The surface this nanobody covers on its target, an SseB N-terminal domain-containing protein from Methanobrevibacter, is a helix together with neighboring strands and loops. It mixes greasy side chains with charged and polar ones.

Target sequence: MTLSDNKKLKKLLKSKSRVKIENNPNLFYKEFLKSTLFVPVIAINEDENLNDGDTLDLQIGFFDEENGDRNIYIFTDSNEMERADYKITSIAVNMKELSVILSQFDMDFDYIVINPYGPDSYKIDYDEFKSRTE

Starting nanobody: QVQLQESGGGLVQPGGSLTLSCAASGYISNIFVIGWFRQAPGKENEGVAAIFIKYGLKTYADSVKGRFTISRDNAKDTVYLRMNSLKPEDTAIYYCASGFYTDDLTDGYDYWGQGTQVTVSS

Predicted complex (target, then binder):
Amino acid sequence: MTLSDNKKLKKLLKSKSRVKIENNPNLFYKEFLKSTLFVPVIAINEDENLNDGDTLDLQIGFFDEENGDRNIYIFTDSNEMERADYKITSIAVNMKELSVILSQFDMDFDYIVINPYGPDSYKIDYDEFKSRTE
Amino acid sequence: QVQLQESGGGLVQPGGSLTLSCAASGYISNIFVIGWFRQAPGKENEGVAAIFIKYGLKTYADSVKGRFTISRDNAKDTVYLRMNSLKPEDTAIYYCASGFYTDDLTDGYDYWGQGTQVTVSS
């Protein structure tokens, strides 16, 4: 799957655009929900014998913050992922479809954080994200 | 429009293994997710494992992580649940279910199989 560079979304996330999207969140969500972004994954079947043609079982990676929040980190591009001081394994996921995927987990999430290691990091309340995809 | 048929249930001793199969037929081109659910007597239906076809992502209930594995046969429209290290509390009717891509992207499962009994008892 070829990932778009998400240029329009990144422009909306710049600090000079924050007042605009805070005053009109629909502008942000219109662009965000059609976007395909990098979502961290972890392998969950490394103990299994893999045959040729088999794939690793992948699960969405969650980030538990020191304050007790459970967040989903997502990234607009590889440059944002490279800001981390560790290697991020990811897949490209459409954001409306991510909402459906996350709803299958029996756990609470606090925030979706776009580009968490970058200067234009943006936090989305998980309950608001869910309400925008219903 | 989609039909799901479970098979592979049965009686097994604690610590044993079973593999359940879910065969999908009918109009299957838009399946987004196939999941396994279980219902023990007197309890609510609970999700066990799911596979998101487009992404190859898998989810597991905490109670089965490390013991159960969901998989898909690429050549057939069949999803499997391999259950190892079975415990008496795994006793239930197991259902497979599917959800579809729609304009509204449902967060539910639209089609359900009839279920297969798994009993873990000495």
């Amino acid at each position: 799957m070829t990932l778009s560079d998400n240029k329009k979304l990144k422009k909306l996330l710049k600090s000079k655009s924050r007042v605009k999207i805070e005053n009109n969140p629909n502008l942000f969500y219109k662009e965000f929900l059609k976007s395909t972004l990098f979502v961290p994954v972890i392998a969950i079947n490394e103990d299994e014998n893999l045959n040729d043609g088999d794939t690793l079982d992948l699960q969405i990676g969650f980030f538990d913050e020191e304050n007790g929040d459970r967040n989903i980190y997502i990234f607009t591009d590889s440059n944002e992922m490279e800001r981390a001081d560790y290697k991020i394994t990811s897949i490209a996921v459409n954001m409306k479809e991510l909402s459906v995927i996350l709803s299958q987990f029996d756990m609470d999430f606090d925030y979706i954080v776009i580009n968490p290691y970058g200067p234009d990091s943006y936090k989305i309340d998980y309950d608001e994200f869910k309400s925008r995809t219903e | 429009q989609v039909q799901l048929q479970e098979s592979g249930g049965g009686l097994v001793q604690p610590g044993g293994s079973l593999t359940l199969s879910c065969a999908a037929s009918g109009y299957i081109s838009n399946i987004f997710v196939i999941g396994w659910f279980r219902q023990a007597p007197g309890k609510e239906n609970e999700g066990v494992a799911a596979i998101f076809i487009k992404y190859g992502l898998k989810t597991y209930a905490d109670s089965v992580k490390g013991r159960f594995t969901i998989s898909r046969d690429n050549a057939k429209d069949t999803v499997y649940l391999r259950m190892n290290s079975l415990k008496p509390e795994d006793t239930a009717i197991y259902y497979c279910a599917s959800g579809f891509y729609t304009d509204d992207l449902t967060d539910g499962y639209d089609y359900w199989g009839q279920g297969t009994q798994v009993t873990v008892s000495s």

All structures and binding outcomes here come from computer prediction, not from laboratory measurement. Residues are numbered sequentially along each chain, not by an antibody scheme. Every change is made in the binder, and each variant is compared with the working design, the best one so far.

Q: What happens when Tyr55, in CDR2, is changed to Phe?

A: Predicted affinity rises. Tyr55 lies against the target's Ile91, Val93, Glu97 and Ile101, and hydrogen bonds to Glu97 and the Asn94 backbone. Phe gives up both bonds, keeps the packing and also reaches target Met1. Binder Tyr101 gains a hydrogen bond to Glu97, while binder Leu57 loses touch with Ile91. This largely greasy patch seems to prefer a ring without a hydroxyl. Phe55 enters the working design.

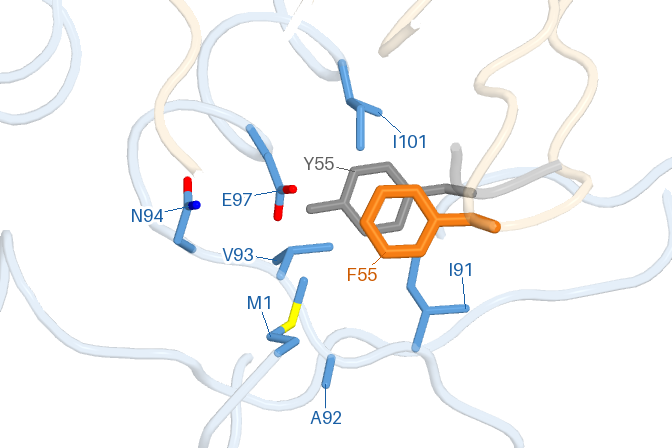
Tyr55 to Phe near target Ile91, Val93, Glu97 and Ile101, with the old side chain gray, the new one orange and target residues blue. These views use one predicted model apiece and draw its polar contacts as dashes; some don't hold up in repeat predictions, and the text doesn't count them.

Q: How does Thr106 to Arg, in CDR3, fare?

A: Computed binding goes down sharply. Thr106 rests against the target's Glu97, whereas Arg finds no lasting partner, despite a charge that could pair with glutamate. The lost contact alone hardly explains so large a drop. The working design keeps Thr106.

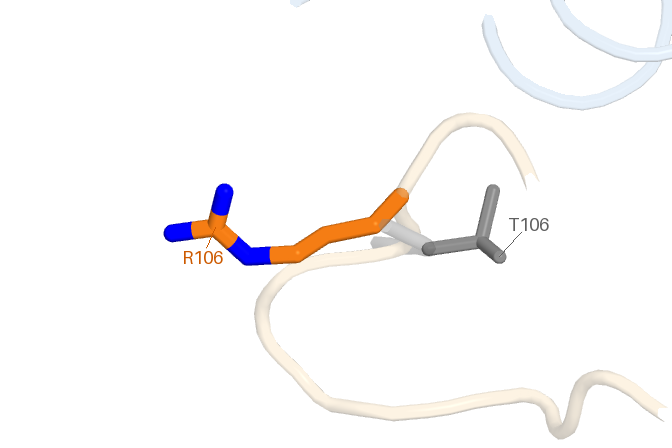
Thr106 to Arg, with the old binder laid onto the new pose and no target residue close enough to draw.

Q: What about Tyr109 to Asp, also in CDR3?

A: The change is expected to hurt badly. Tyr109 both leans on the target's Gln104 and hydrogen bonds to it. With Asp, the binder cannot be placed reliably on the target. A short, charged side chain probably offers neither the reach nor the ring surface, so Tyr109 stays.

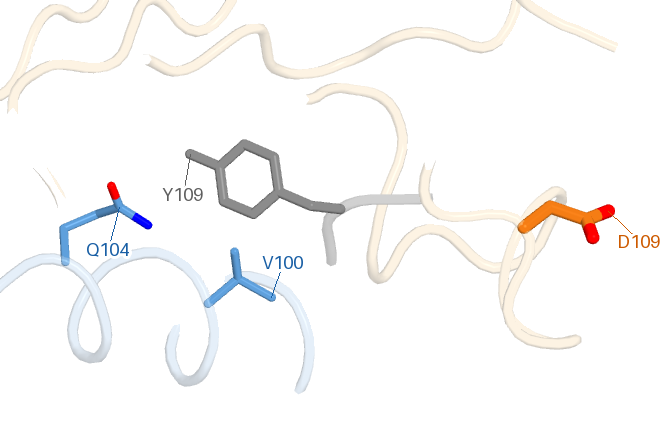
Tyr109 to Asp, overlaid on the earlier pose near target Val100 and Gln104.

Q: What follows from Phe32 to Ile in CDR1, together with Phe55 to Pro and Tyr109 to Ser?

A: Predicted affinity is far lower, and the variant is dropped. Three rings disappear: Phe32 from the target's Glu97 and Val100, Phe55 from the patch around Ile91, and Tyr109 from Gln104. No dependable binding position emerges. Lost packing is a plausible cause, but no single change can be blamed.

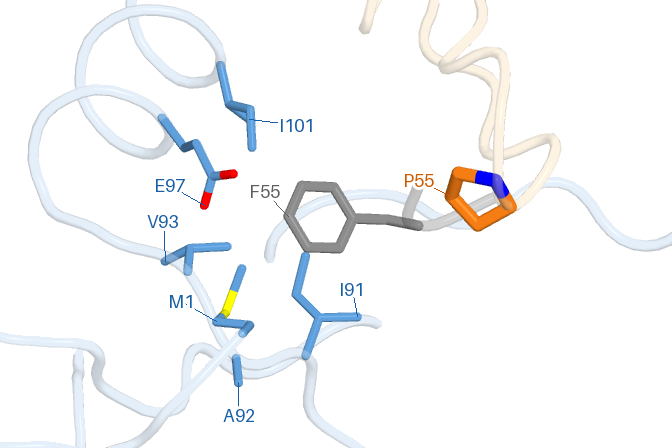
Phe55 to Pro, overlaid on the earlier pose near target Ile91, Val93, Glu97 and Ile101.

Q: How do Phe52 to Leu in CDR2, and Tyr101 to Lys and Asp104 to Thr in CDR3, do together?

A: The set is computed to be strongly unfavorable and is not kept. Beforehand, Phe52 covers the target's Ile101 and Gln104, Tyr101 touches and hydrogen bonds to Glu97, and Asp104 has a backbone hydrogen bond with Asn94. Afterward the binder's placement is uncertain. Losing two rings may matter, though the three effects cannot be separated.

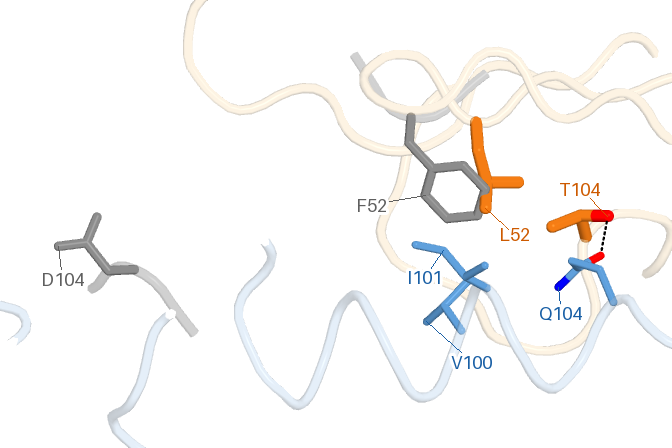
Phe52 to Leu and Asp104 to Thr, shown with target Val100, Ile101 and Gln104.

Q: What comes of combining Ile53 to Pro in CDR2 with Thr102 to Pro and Thr106 to Arg in CDR3?

A: Computed binding goes up, and all three join the working design. Positions 53 and 102 have no steady hold on the target before or after. Position 106 trades its contact with the target's Glu97 for a faint one with Glu134, so contacts explain little. Proline restricts the backbone, and one or both prolines may favor a loop shape that fits. Since Arg106 alone is predicted to hurt, its effect seems to depend on its surroundings.

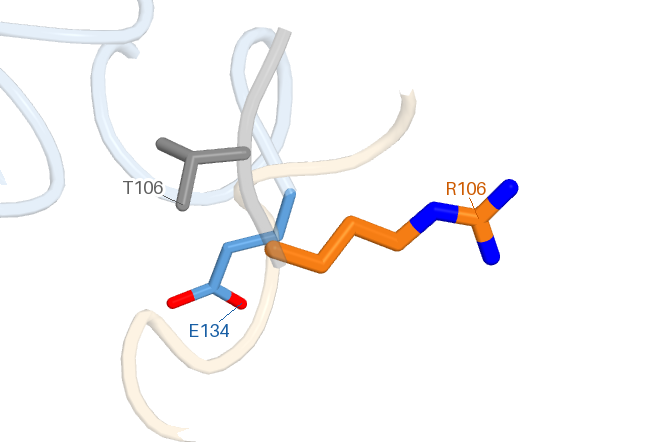
Thr106 to Arg near target Glu134, with the old binder laid onto the new pose.

Q: What does Leu57 to Ile, in CDR2, do?

A: Predicted affinity is about the same. Leu57 nestles among the target's Leu58, Gln59, Ile60, Ile91 and Ile101. Ile loses Gln59 and Ile101 but picks up Val41, apparently an even trade between similar greasy side chains. The working design retains Leu57.

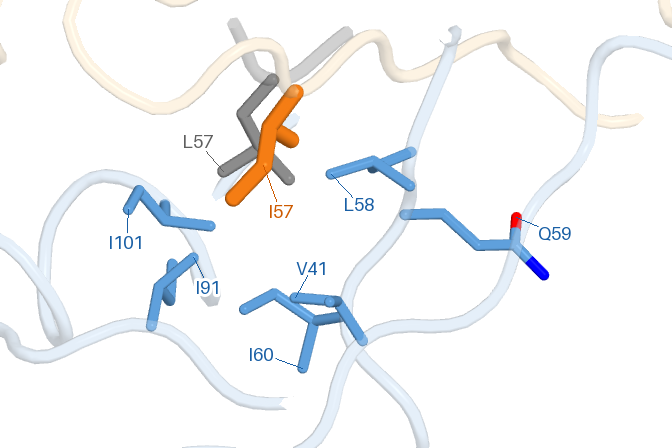
Leu57 to Ile among target Val41, Leu58, Gln59, Ile60, Ile91 and Ile101.

Q: And Phe55 to Met?

A: Predicted affinity falls steeply. Phe55 spans the target's Ile91, Val93, Glu97 and Ile101, while the Met variant has no reliable placement. Met is hydrophobic too, but flexible, which suggests that this patch needs a flat, rigid ring. Phe55 remains.

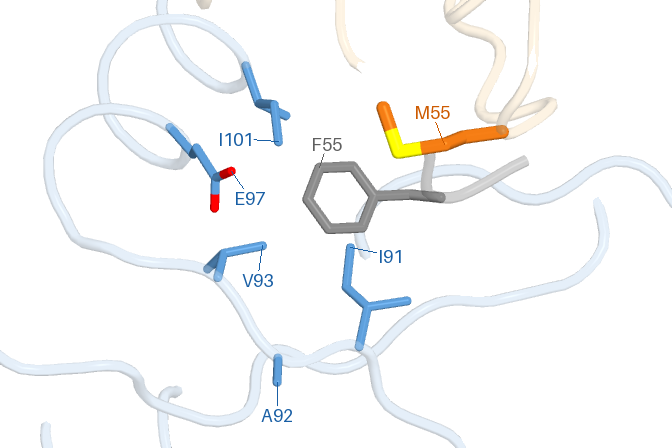
Phe55 to Met, overlaid on the earlier pose near target Ile91, Val93, Glu97 and Ile101.

Q: What is the effect of Phe32 to Arg?

A: Computed binding goes down a long way, and Phe32 is retained. Its ring lies across Glu97 and Val100 on the target's helix. Arg could in principle pair with Glu97, yet the modelled complex becomes uncertain. Nonpolar cover for Val100 may be worth more here than an opposite charge.

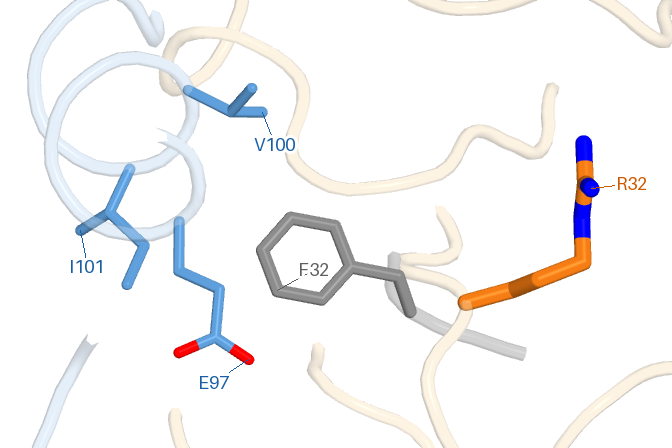
Phe32 to Arg, overlaid on the earlier pose near target Glu97, Val100 and Ile101.

Q: What if Phe52 to Thr and Thr59 to Ile, both in CDR2, accompany Tyr101 to Arg?

A: Together they are expected to hurt greatly, and none is kept. They alter the binder's contacts with the target's Ile101 and Gln104, Phe105, and Glu97 respectively, and no trustworthy arrangement results. This is another variant lacking both the Phe52 and Tyr101 rings, which hints that at least one matters.

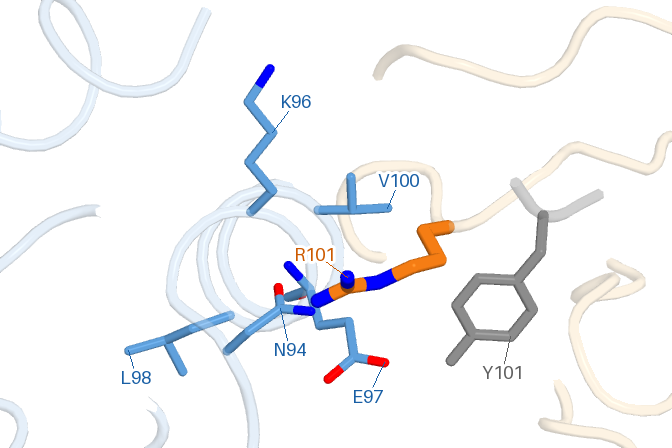
Tyr101 to Arg, overlaid on the earlier pose near target Asn94, Lys96, Glu97 and Val100.

Q: How does CDR2 take Gly56 to Ser, Leu57 to Met and Thr59 to Leu?

A: Computed binding is essentially unchanged. Like Gly, Ser56 only grazes the target. Met57 keeps the target's Leu58, Ile60 and Ile101 but loses Gln59 and Ile91. Leu59 keeps Phe105 and adds Gln59 and Gln104. Gains and losses may cancel, and the working design stays as it is.

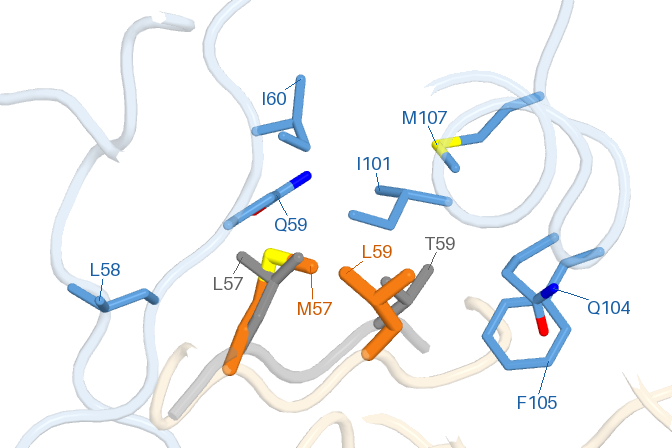
Leu57 to Met and Thr59 to Leu near target Leu58, Gln59, Ile60, Ile101, Gln104 and Phe105.

Q: Where does Phe32 to Asn lead?

A: Predicted affinity is much lower. The ring's contacts with the target's Glu97 and Val100 give way to an uncertain placement. Small, neutral Asn and long, charged Arg share this result, so the missing hydrophobic ring is the likely common cause. Phe32 stays.

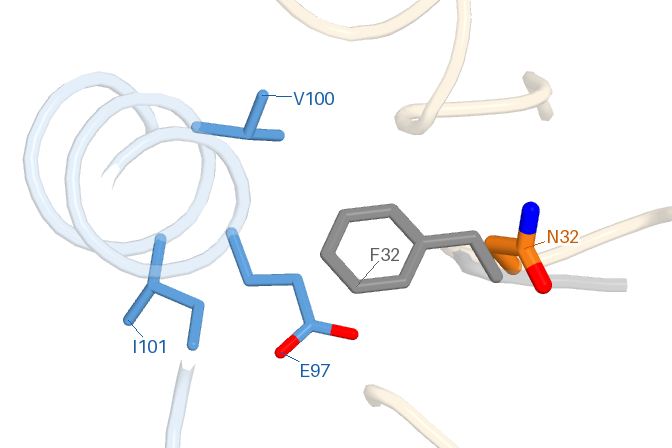
Phe32 to Asn near target Glu97, Val100 and Ile101.

Q: What happens with Leu105 to Gly, in CDR3?

A: The change is computed to be favorable. In the working design, Leu105 only brushes the target's Glu97 and Val100, and Gly is just as lightly engaged with Ser99, Thr133 and Glu134. The gains appear elsewhere: binder Pro102 now meets target Val100, and binder Phe37, in the framework, meets target Phe105. Removing a little-used side chain may let the loop settle closer. Gly105 is carried forward.

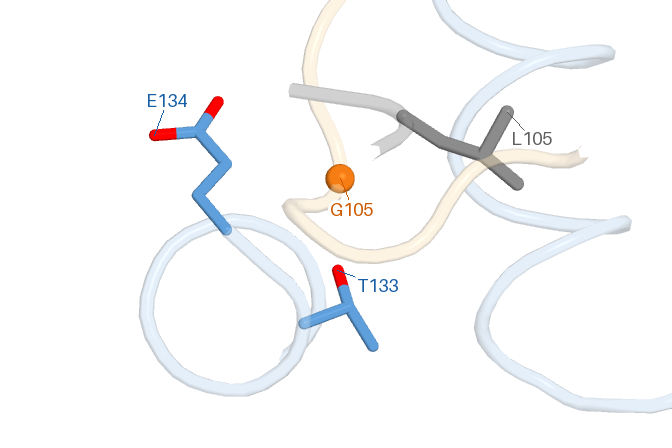
Leu105 to Gly near target Thr133 and Glu134, with the old binder laid onto the new pose.

Q: How does Tyr109 to Phe turn out?

A: Predicted affinity falls a great deal. The ring still touches the target's Gln104, but the hydrogen bond is gone. The binder's Phe37 and Pro102 contacts vanish too, and its Glu46 comes near the like-charged target Asp106. Unlike the hydroxyl at position 55, this one seems to hold the binder in place. Tyr109 is kept.

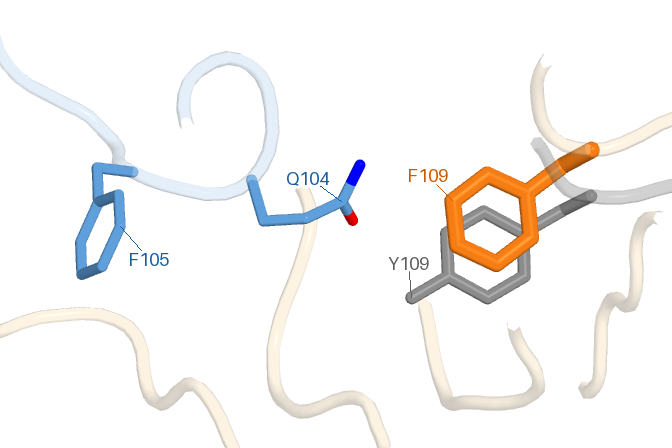
Tyr109 to Phe beside target Gln104 and Phe105.

Q: What results from Phe55 to Lys and Gly56 to Trp, with Asp107 to Leu in CDR3?

A: The combination is computed to be highly unfavorable and is set aside. Lys55 exchanges the ring's packing for a salt bridge with the target's Glu97 and a hydrogen bond to the Ala92 backbone. Trp56 lies against Leu58 and bonds to it backbone to backbone. Leu107 touches Lys96 and Glu97, replacing a backbone hydrogen bond with Gln104.

The binder shifts, bringing its Ala50 against target Gln104 and its Glu46 near target Asp106. Its Lys54 loses a salt bridge with Glu97, and its Phe37 and Pro102 lose their contacts. The new interactions apparently cannot make up for these losses.

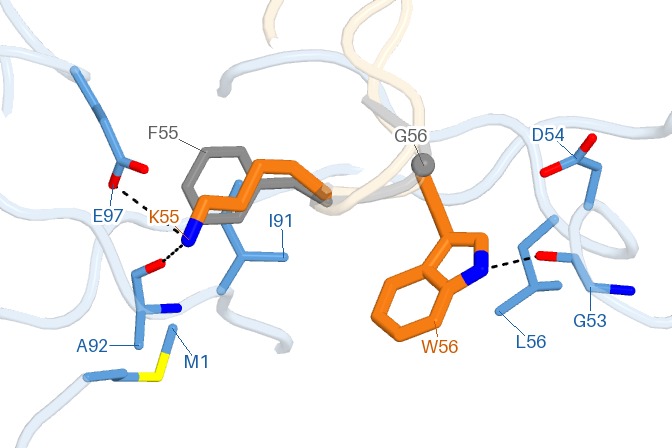
Phe55 to Lys and Gly56 to Trp near target Leu56, Ile91, Ala92 and Glu97.

Q: What about Leu57 to Phe, Thr59 to Ala and Tyr101 to His?

A: Computed binding goes down markedly, so the working design stands. Phe57 swaps the target's Gln59 for Ile91, and Ala59 still touches Phe105. His101 stays against Glu97 and hydrogen bonds to it, whereas Tyr101 in the working design bonds to Asn94. Such modest differences neither explain the drop nor single out a change.

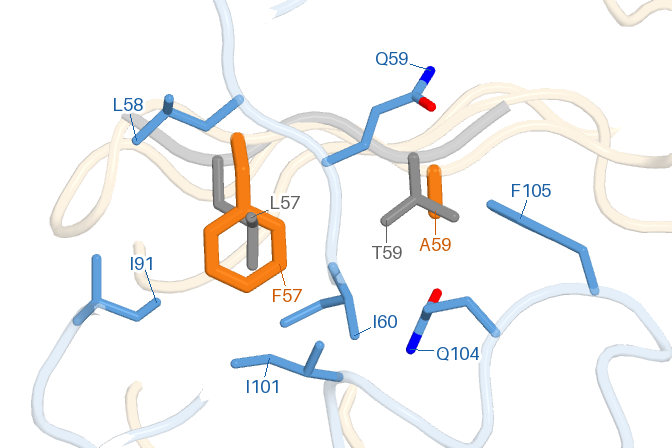
Leu57 to Phe and Thr59 to Ala near target Leu58, Ile60, Ile91, Ile101 and Phe105.

The best design overall carries Ile53 to Pro, Tyr55 to Phe, Thr102 to Pro, Leu105 to Gly and Thr106 to Arg. Its interface is modelled with confidence, and its predicted affinity is far higher than that of the starting nanobody.

Final sequence: QVQLQESGGGLVQPGGSLTLSCAASGYISNIFVIGWFRQAPGKENEGVAAIFPKFGLKTYADSVKGRFTISRDNAKDTVYLRMNSLKPEDTAIYYCASGFYPDDGRDGYDYWGQGTQVTVSS

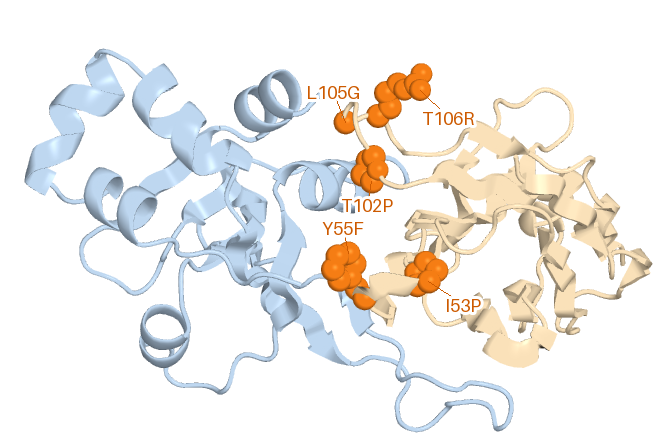
The whole final complex, with the target pale blue, the binder pale orange and side chains that differ from the start as orange spheres.

For this target, the predictions favor aromatic rings along the helix and the adjoining strand. Binder position 55 does best with Phe over the target's Ile91, Val93 and Ile101, position 32 with Phe over Glu97 and Val100, and position 109 with Tyr, hydroxyl included, at Gln104. Binder Phe52 and Tyr101 also look worth keeping, though they are only changed in groups.

Around these, the favored design has a medium-sized aliphatic side chain at binder position 57, against the target's Leu58 and Ile60, while binder Phe37, Ala50 and Thr59 surround target Phe105. Binder Lys54 and Lys58 form salt bridges with target Glu97 and Asp57, and Lys58 also pairs its backbone with target Leu58. Gly105 and the trio of Pro53, Pro102 and Arg106 are expected to help, perhaps through loop shape.

The predictions argue against trading the key rings for flexible, small or charged side chains, even where Glu97 offers a salt bridge. They also caution against adding Arg106 by itself, and against poses that bring binder Glu46 close to target Asp106.